Designing a nanobody against a nuclear transport factor 2 family protein

The chemical problem at this site is its mixed surface: an acidic, polar helix lies beside loops that offer a tryptophan, backbone groups and more charges. A binder has to cover the nonpolar parts while finding partners for the polar groups it buries.

The target is a nuclear transport factor 2 family protein: MVASGQENLETVLIDFLGALRRADQEAMRAVLDPDVTWQGLREGWVCHGPDEVIDTLQQGLEQRRDVSALEFIRAGDRVVMGVRGPALDHIDGEPLGGQIFNVFTLRNGRIIRIEDHRLQAEALQSAGVEGDPGWR

The starting nanobody is: QVQLVESGGGLVQAGGSLRLSCAASGSILSSYNVGWYRQAPGKQRELVAAIFRFGRTYYADSVKGRFTLSRDNAKNTVYLQMNSLKPEDTAVYYCNVYGFSDYWGQGTQVTVSS

Structure prediction before any mutation:
């Protein structure tokens, strides 16, 4: 059986982000596919495998990244997350306007890909979302 | 904010070598992913090499096999060894940490003559 959009949202929000908030690296690994990739905003800033993903997330917490809001869209095997925070005015010297978008792709209950996008429209297009999104 | 100082640039003939240095004060550079970027006149700044704190490196296709990153934690410095330099490598080179930084230093000029 393929996981529903609601199950995929719960995997990202509850299982993965919950583990991140608890600093539970084993729980994070359990949700990440062994071949997961995380593509950042620039070519070259890419993580391969769960250890690199987890290390990069821990680095972000060490930099005291504050998040003021999270928003989500379910899209089948994808979840789009919009992140706002005061530290998101710039990443890697590039202006972002206080917001970044992550597209999670899931397979068999595991995250297999994370993509960063500057613009909501780019993230929605990558996730195959058409029309008005139902942001949560 | 992490403030970094680039050095080691200069004028060199094609085929030559230079070693660039990226040094930090007040921050432990080994705690960050560090990128080397370059910007030629009239072009956008591009990432040419990166060293992750977990040790993996990235090189843009245009520099693979010619450029090598290394990290010296005792000196709190990241190095970019640039070999077999080409005129196309002429640019101002910058280093920066991956993260929430709007800081760019002065950079270091590399000029490769034919």
């Amino acid at each position: 059986m393929v996981a529903s959009g609601q199950e995929n949202l719960e995997t990202v929000l509850i299982d993965f982000l919950g583990a991140l908030r608890r600093a539970d690296q084993e729980a994070m690994r359990a949700v990440l596919d062994p071949d997961v990739t995380w593509q950042g905003l620039r070519e070259g800033w890419v993580c391969h495998g769960p250890d690199e993903v987890i290390d990069t997330l821990q680095q972000g917490l060490e930099q005291r990244r504050d998040v003021s809001a999270l928003e989500f869209i379910r899209a089948g095997d994808r979840v789009v997350m919009g992140v706002r925070g005061p530290a998101l005015d710039h990443i890697d010297g590039e202006p972002l306007g206080g917001q970044i978008f992550n597209v999670f792709t899931l397979r068999n209950g595991r995250i297999i890909r994370i993509e960063d996008h500057r613009l909501q429209a780019e993230a929605l297009q990558s996730a195959g979302v058409e029309g008005d999104p139902g942001w949560r | 904010q992490v403030q970094l100082v680039e050095s080691g640039g200069g004028l060199v003939q094609a085929g030559g070598s230079l070693r660039l240095s990226c040094a930090a004060s007040g921050s432990i550079l080994s705690s960050y992913n560090v990128g080397w970027y370059r910007q030629a006149p009239g072009k956008q700044r591009e990432l040419v090499a990166a060293i992750f704190r977990f040790g993996r490196t990235y090189y843009a296709d245009s520099v693979k096999g010619r450029f090598t990153l290394s990290r010296d934690n005792a000196k709190n410095t990241v190095y970019l060894q640039m070999n077999s330099l080409k005129p196309e490598d002429t640019a101002v080179y910058y280093c920066n940490v991956y993260g929430f930084s709007d800081y760019w230093g002065q950079g270091t000029q590399v000029t490769v003559s034919s």

Numbering is sequential along each chain, not by an antibody scheme. All structures and binding effects here come from computation rather than measurement. Changes always refer to the binder, and the starting sequence is the first lead.

1. Due to R56A, the predicted interaction is undermined. In CDR2, R56 forms a salt bridge with target E52 and a hydrogen bond to the backbone of target V46. Alanine can do neither and rests against target G44 as the binder shifts, so the arginine probably helps set the binding position.

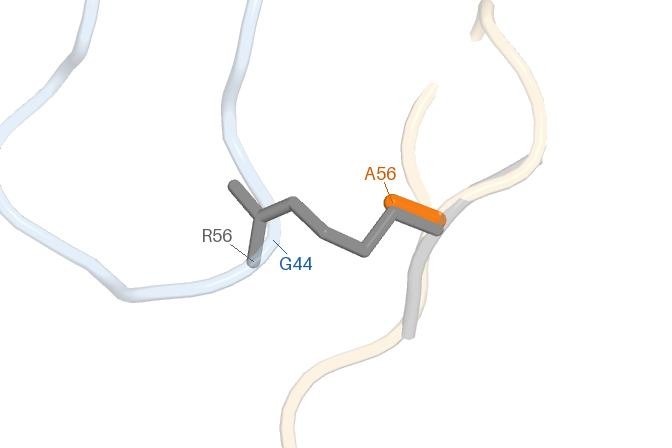
R56A near target G44, with the old binder laid onto the new pose (old side chain gray, new orange, target blue). The close-ups each come from a single predicted structure, whose polar contacts are dashed; the text counts only contacts that most of the models share.

2. Y98L/S101N appears to impair predicted binding severely. In CDR3, Y98 lies against target W45, I91 and D92, while S101 bonds backbone to backbone with target G93. The variant has no reliable docking position, and neither change can be singled out.

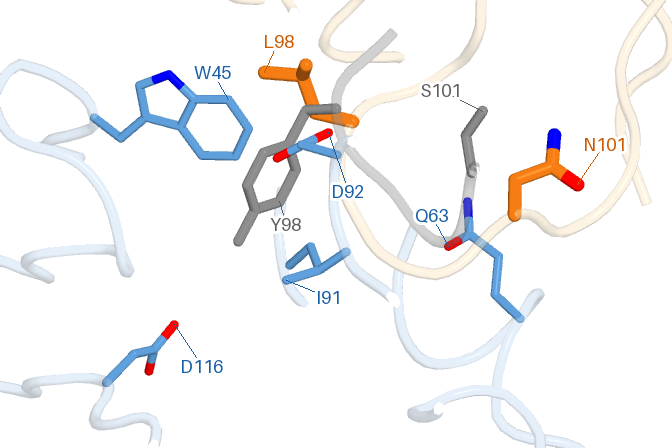
Y98L/S101N with target W45, I91 and D92.

3. Relative to the current lead, N33E greatly weakens the modelled association. N33, in CDR1, touches target W45 and hydrogen-bonds to target Q59. Glutamate is longer, cannot donate a side-chain hydrogen bond and brings negative charge toward an acidic helix, any of which might explain why no convincing complex emerges.

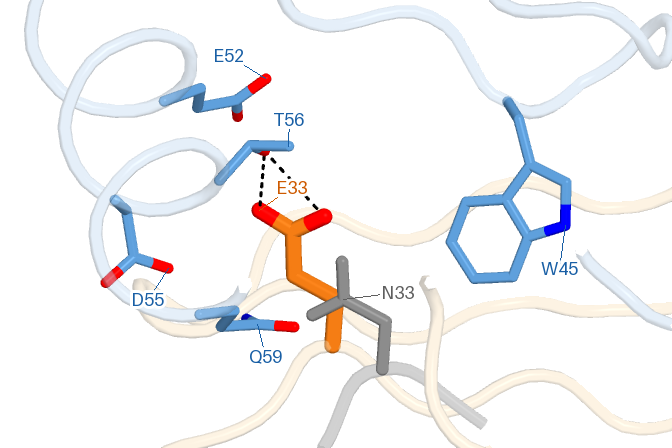
N33E with target W45, D55 and Q59.

4. Once F100Y/D102G is in the sequence, expected affinity is much lower. In CDR3, F100 contacts target Q63, R65, A87, L88 and I91, and D102 meets target H90. An added hydroxyl or a floppier loop could be responsible, but there is no dependable structure to tell from.

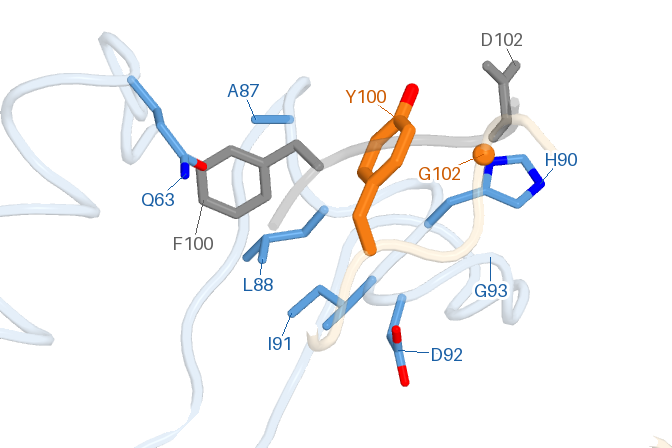
F100Y/D102G laid onto the earlier pose, near target A87, L88 and H90.

5. Due to Y98L/G99H, the computed interaction is badly undermined. The changes remove the tyrosine ring from target W45 and add bulk at G99, whose backbone bonds to target D92. Docking again becomes uncertain. Y98L is shared with design 2, which makes it a suspect, but it has not been tested alone.

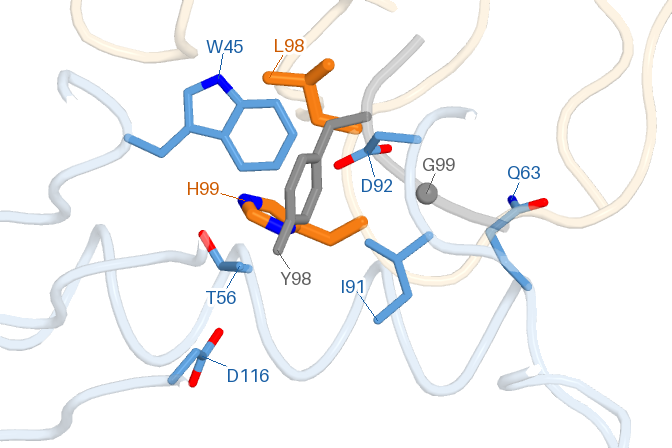
Y98L/G99H with target W45, I91 and D92.

6. F54H/Y58L appears to have little effect on predicted binding. In CDR2, F54 lies on target E52 and D55, whereas histidine only grazes target D51. Position 58 moves from target G44 to W45. The binder shifts, gaining CDR1 contacts with target Q59 while N33 and A50 leave the tryptophan, so gains and losses may cancel. The lead stays.

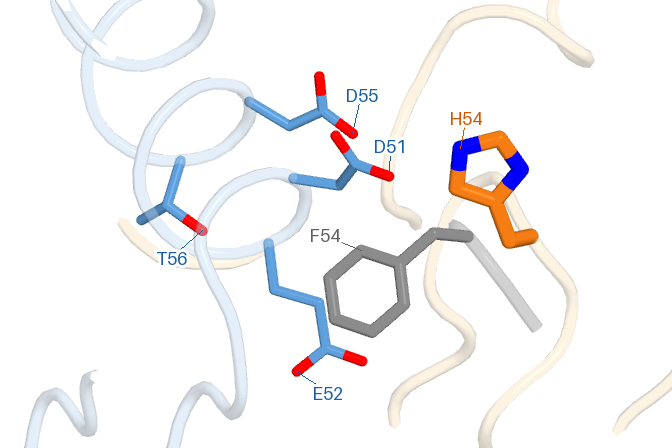
F54H with target D51, E52 and D55.

7. Relative to the current lead, R53S strengthens the modelled association. R53, in CDR2, makes salt bridges with target D55 and E62, while serine hydrogen-bonds to target D55 and Q59. Binder Y32 now meets Q59, and N33 adds bonds to target T56 and Q59, although CDR3 loses some contacts. The small side chain plausibly lets CDR1 settle against the helix, outweighing the lost charge pairs. This becomes the lead.

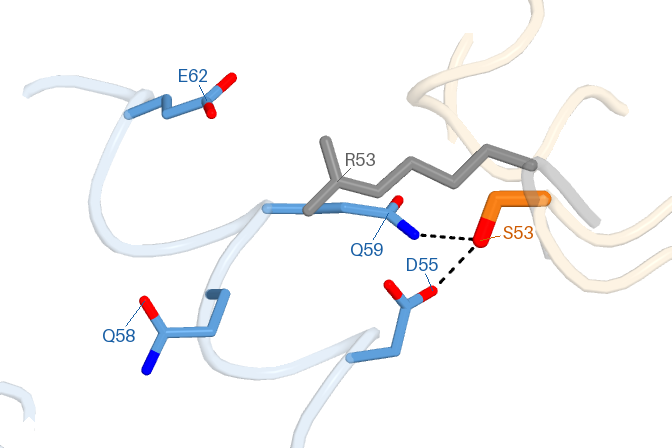
R53S with target D55, Q59 and E62.

8. Once Y58N/S101H is in the sequence, predicted affinity is far lower. Y58 covers target G44, and S101 by now only brushes target Q63. The model cannot place the variant with confidence. Losing nonpolar cover at 58 is one possible cause, and crowding at 101 is another.

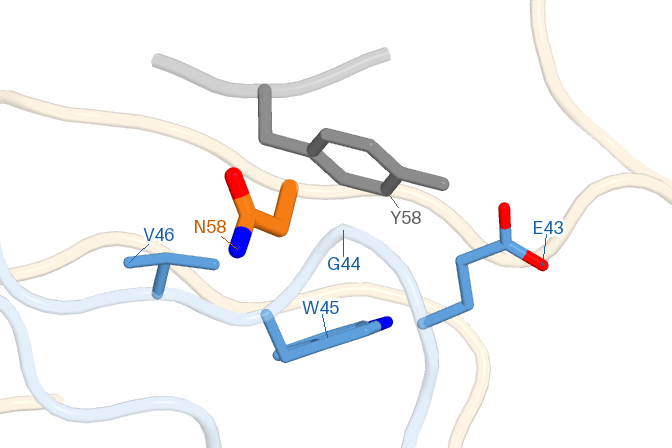
Y58N with target E43, G44 and W45.

9. Due to S31A/S53R, the predicted interaction is undermined. Binder position 31 hardly reaches target Q59 with either side chain. Arginine at 53 restores the salt bridges, but the Y32 and N33 contacts gained in design 7 disappear. That mirror image points to the arginine as the likely cause.

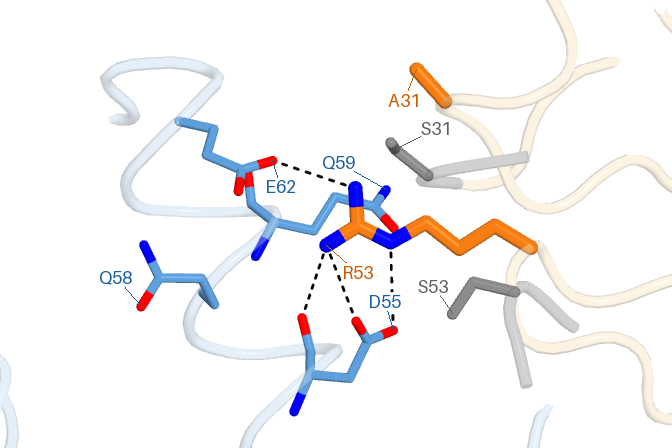
S31A/S53R with target D55, Q59 and E62.

10. Y32A appears to impair binding in the model. The CDR1 tyrosine rests on target Q59, which alanine can scarcely reach. Binder F52 also loses target V46, and Y98 loses target T56, suggesting that the ring steadies the wider interface.

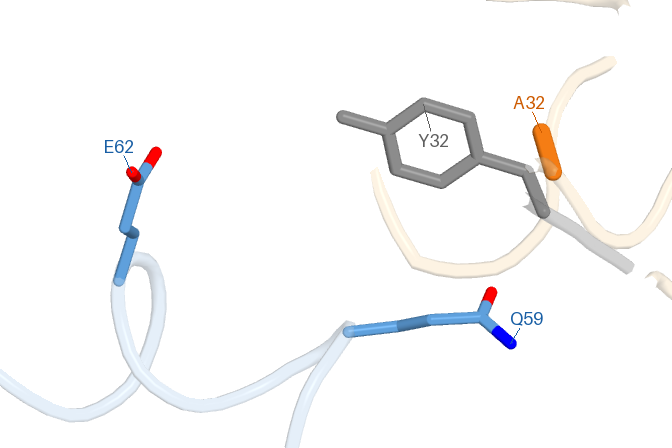
Y32A with target Q59 and E62.

11. Relative to the current lead, F54L/F100M strengthens the computed association. L54 keeps the contacts with target E52 and D55 and adds D51, while binder R56 gains target H48. M100 gives up the phenylalanine's packing on target R65, L88 and I91, and only skims Q63 and D92. A better CDR2 fit is a reasonable guess, but neither change is isolated. Both carry into the new lead.

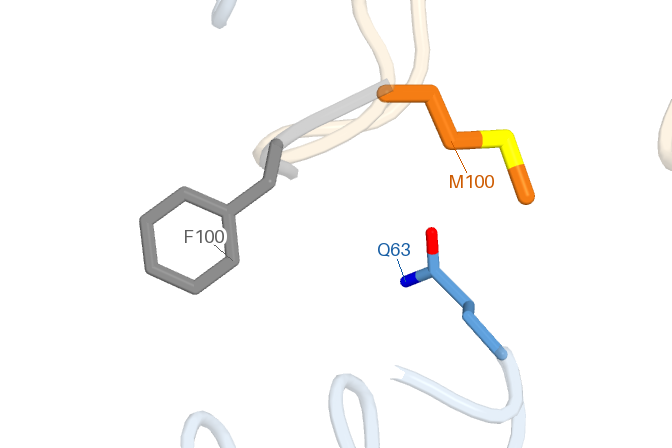
F100M near target Q63, with the old binder laid onto the new pose.

12. Once N33F/G99R is in the sequence, expected affinity is much lower, with no trustworthy binding position. Phenylalanine cannot reproduce the side-chain bonds from N33 to target T56 and Q59. Arginine adds bulk and charge where the G99 backbone bonds to target R65 and D92. Design 3 makes position 33 suspect, though either change could contribute.

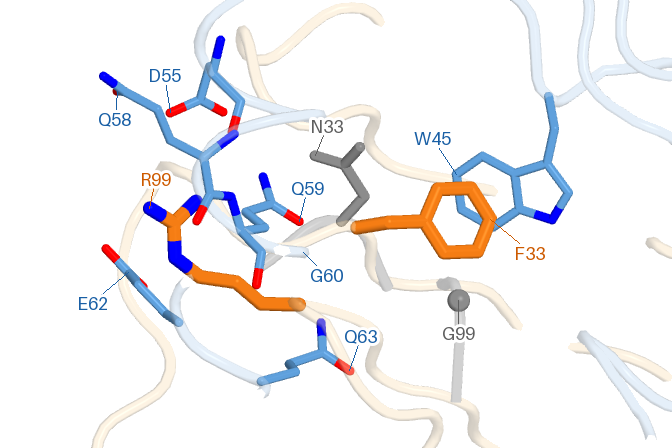
N33F/G99R laid onto the earlier pose, near target W45, Q59 and Q63.

13. With G99Y, the predicted interaction is essentially undisturbed. In place of glycine's backbone bonds, tyrosine lies against target W38, R64 and I91 and hydrogen-bonds to target D116. Binder Y37 also gains a bond to target D92. There is evidently room for a large side chain in the model, but the extra contacts bring no clear benefit, and the lead keeps glycine.

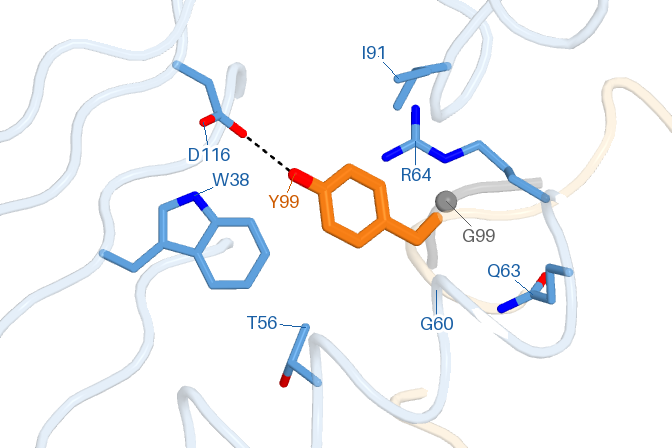
G99Y with target W38, R64, I91 and D116.

14. F52I/R56W appears to impair predicted binding severely, leaving no credible complex. In CDR2, F52 covers target W45 and V46, and R56 engages target V46, H48 and E52. The pair removes both an aromatic contact and the salt bridge. That fits design 1, although the damage cannot be apportioned.

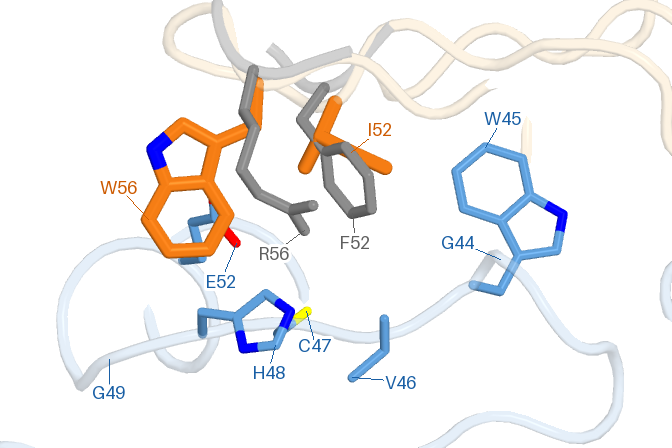
F52I/R56W laid onto the earlier pose, near target W45, V46 and E52.

15. Relative to the current lead, Y98T leaves the modelled association about the same. Tyrosine lies against target W45, T56 and D92, while threonine keeps W45 and hydrogen-bonds to D92. The ring therefore seems dispensable here, perhaps because the new bond compensates. The lead keeps Y98.

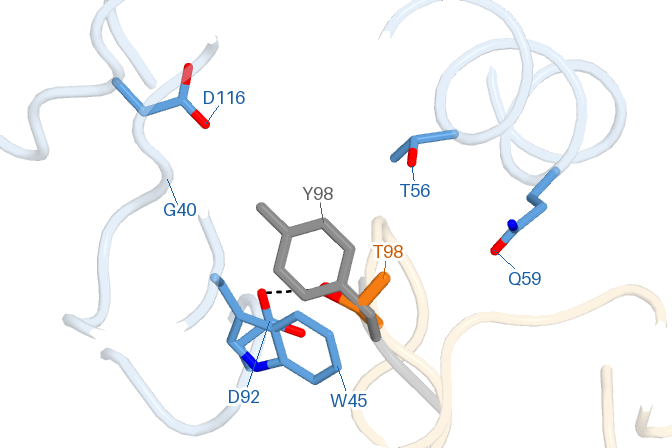
Y98T with target W45, T56 and D92.

16. Once Y58F is in the sequence, predicted affinity is effectively unchanged. Either ring rests on target G44, so the hydroxyl seems to add little. The lead keeps Y58.

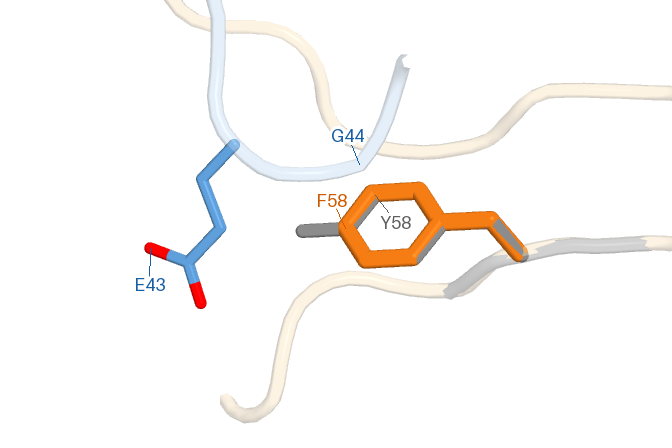
Y58F with target E43 and G44.

The best overall is design 11, which carries R53S/F54L/F100M. It is predicted to bind far better than the starting nanobody, with a confidently modelled interface.

Its sequence is: QVQLVESGGGLVQAGGSLRLSCAASGSILSSYNVGWYRQAPGKQRELVAAIFSLGRTYYADSVKGRFTLSRDNAKNTVYLQMNSLKPEDTAVYYCNVYGMSDYWGQGTQVTVSS

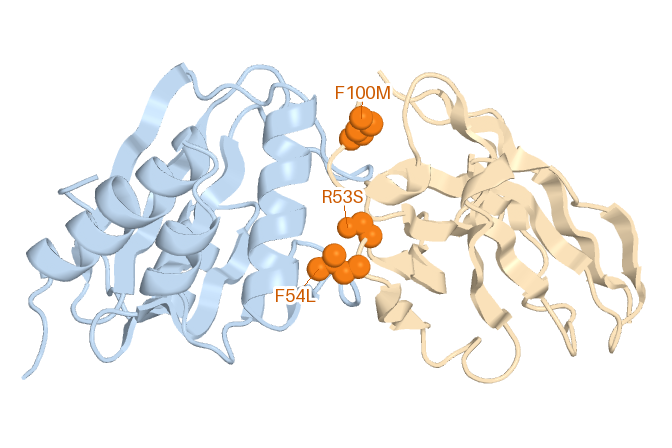
The final complex, with the target pale blue, the binder pale orange and side chains that differ from the start as orange spheres.

Against the target's helix, the predictions favor a close, mostly uncharged fit: a ring at binder 32, asparagine at 33 and a small hydrogen-bonding residue at 53, all meeting target Q59. Positive charge is favored at binder 56, where arginine reaches target E52 and the V46 backbone. Target W45 stays surrounded by binder N33, Y37, L47, A50, F52 and Y98, though the framework residues and A50 were never varied. Leucine at 54 and methionine at 100 are favored as a pair, while 58, 98 and 99 tolerate some alternatives without gain.

The predictions argue against glutamate at 33, alanine at 32 or 56, and arginine at 53, however attractive its salt bridges look. They also call for caution with Y98L and with changes at 101, which appear only in paired variants that fare poorly.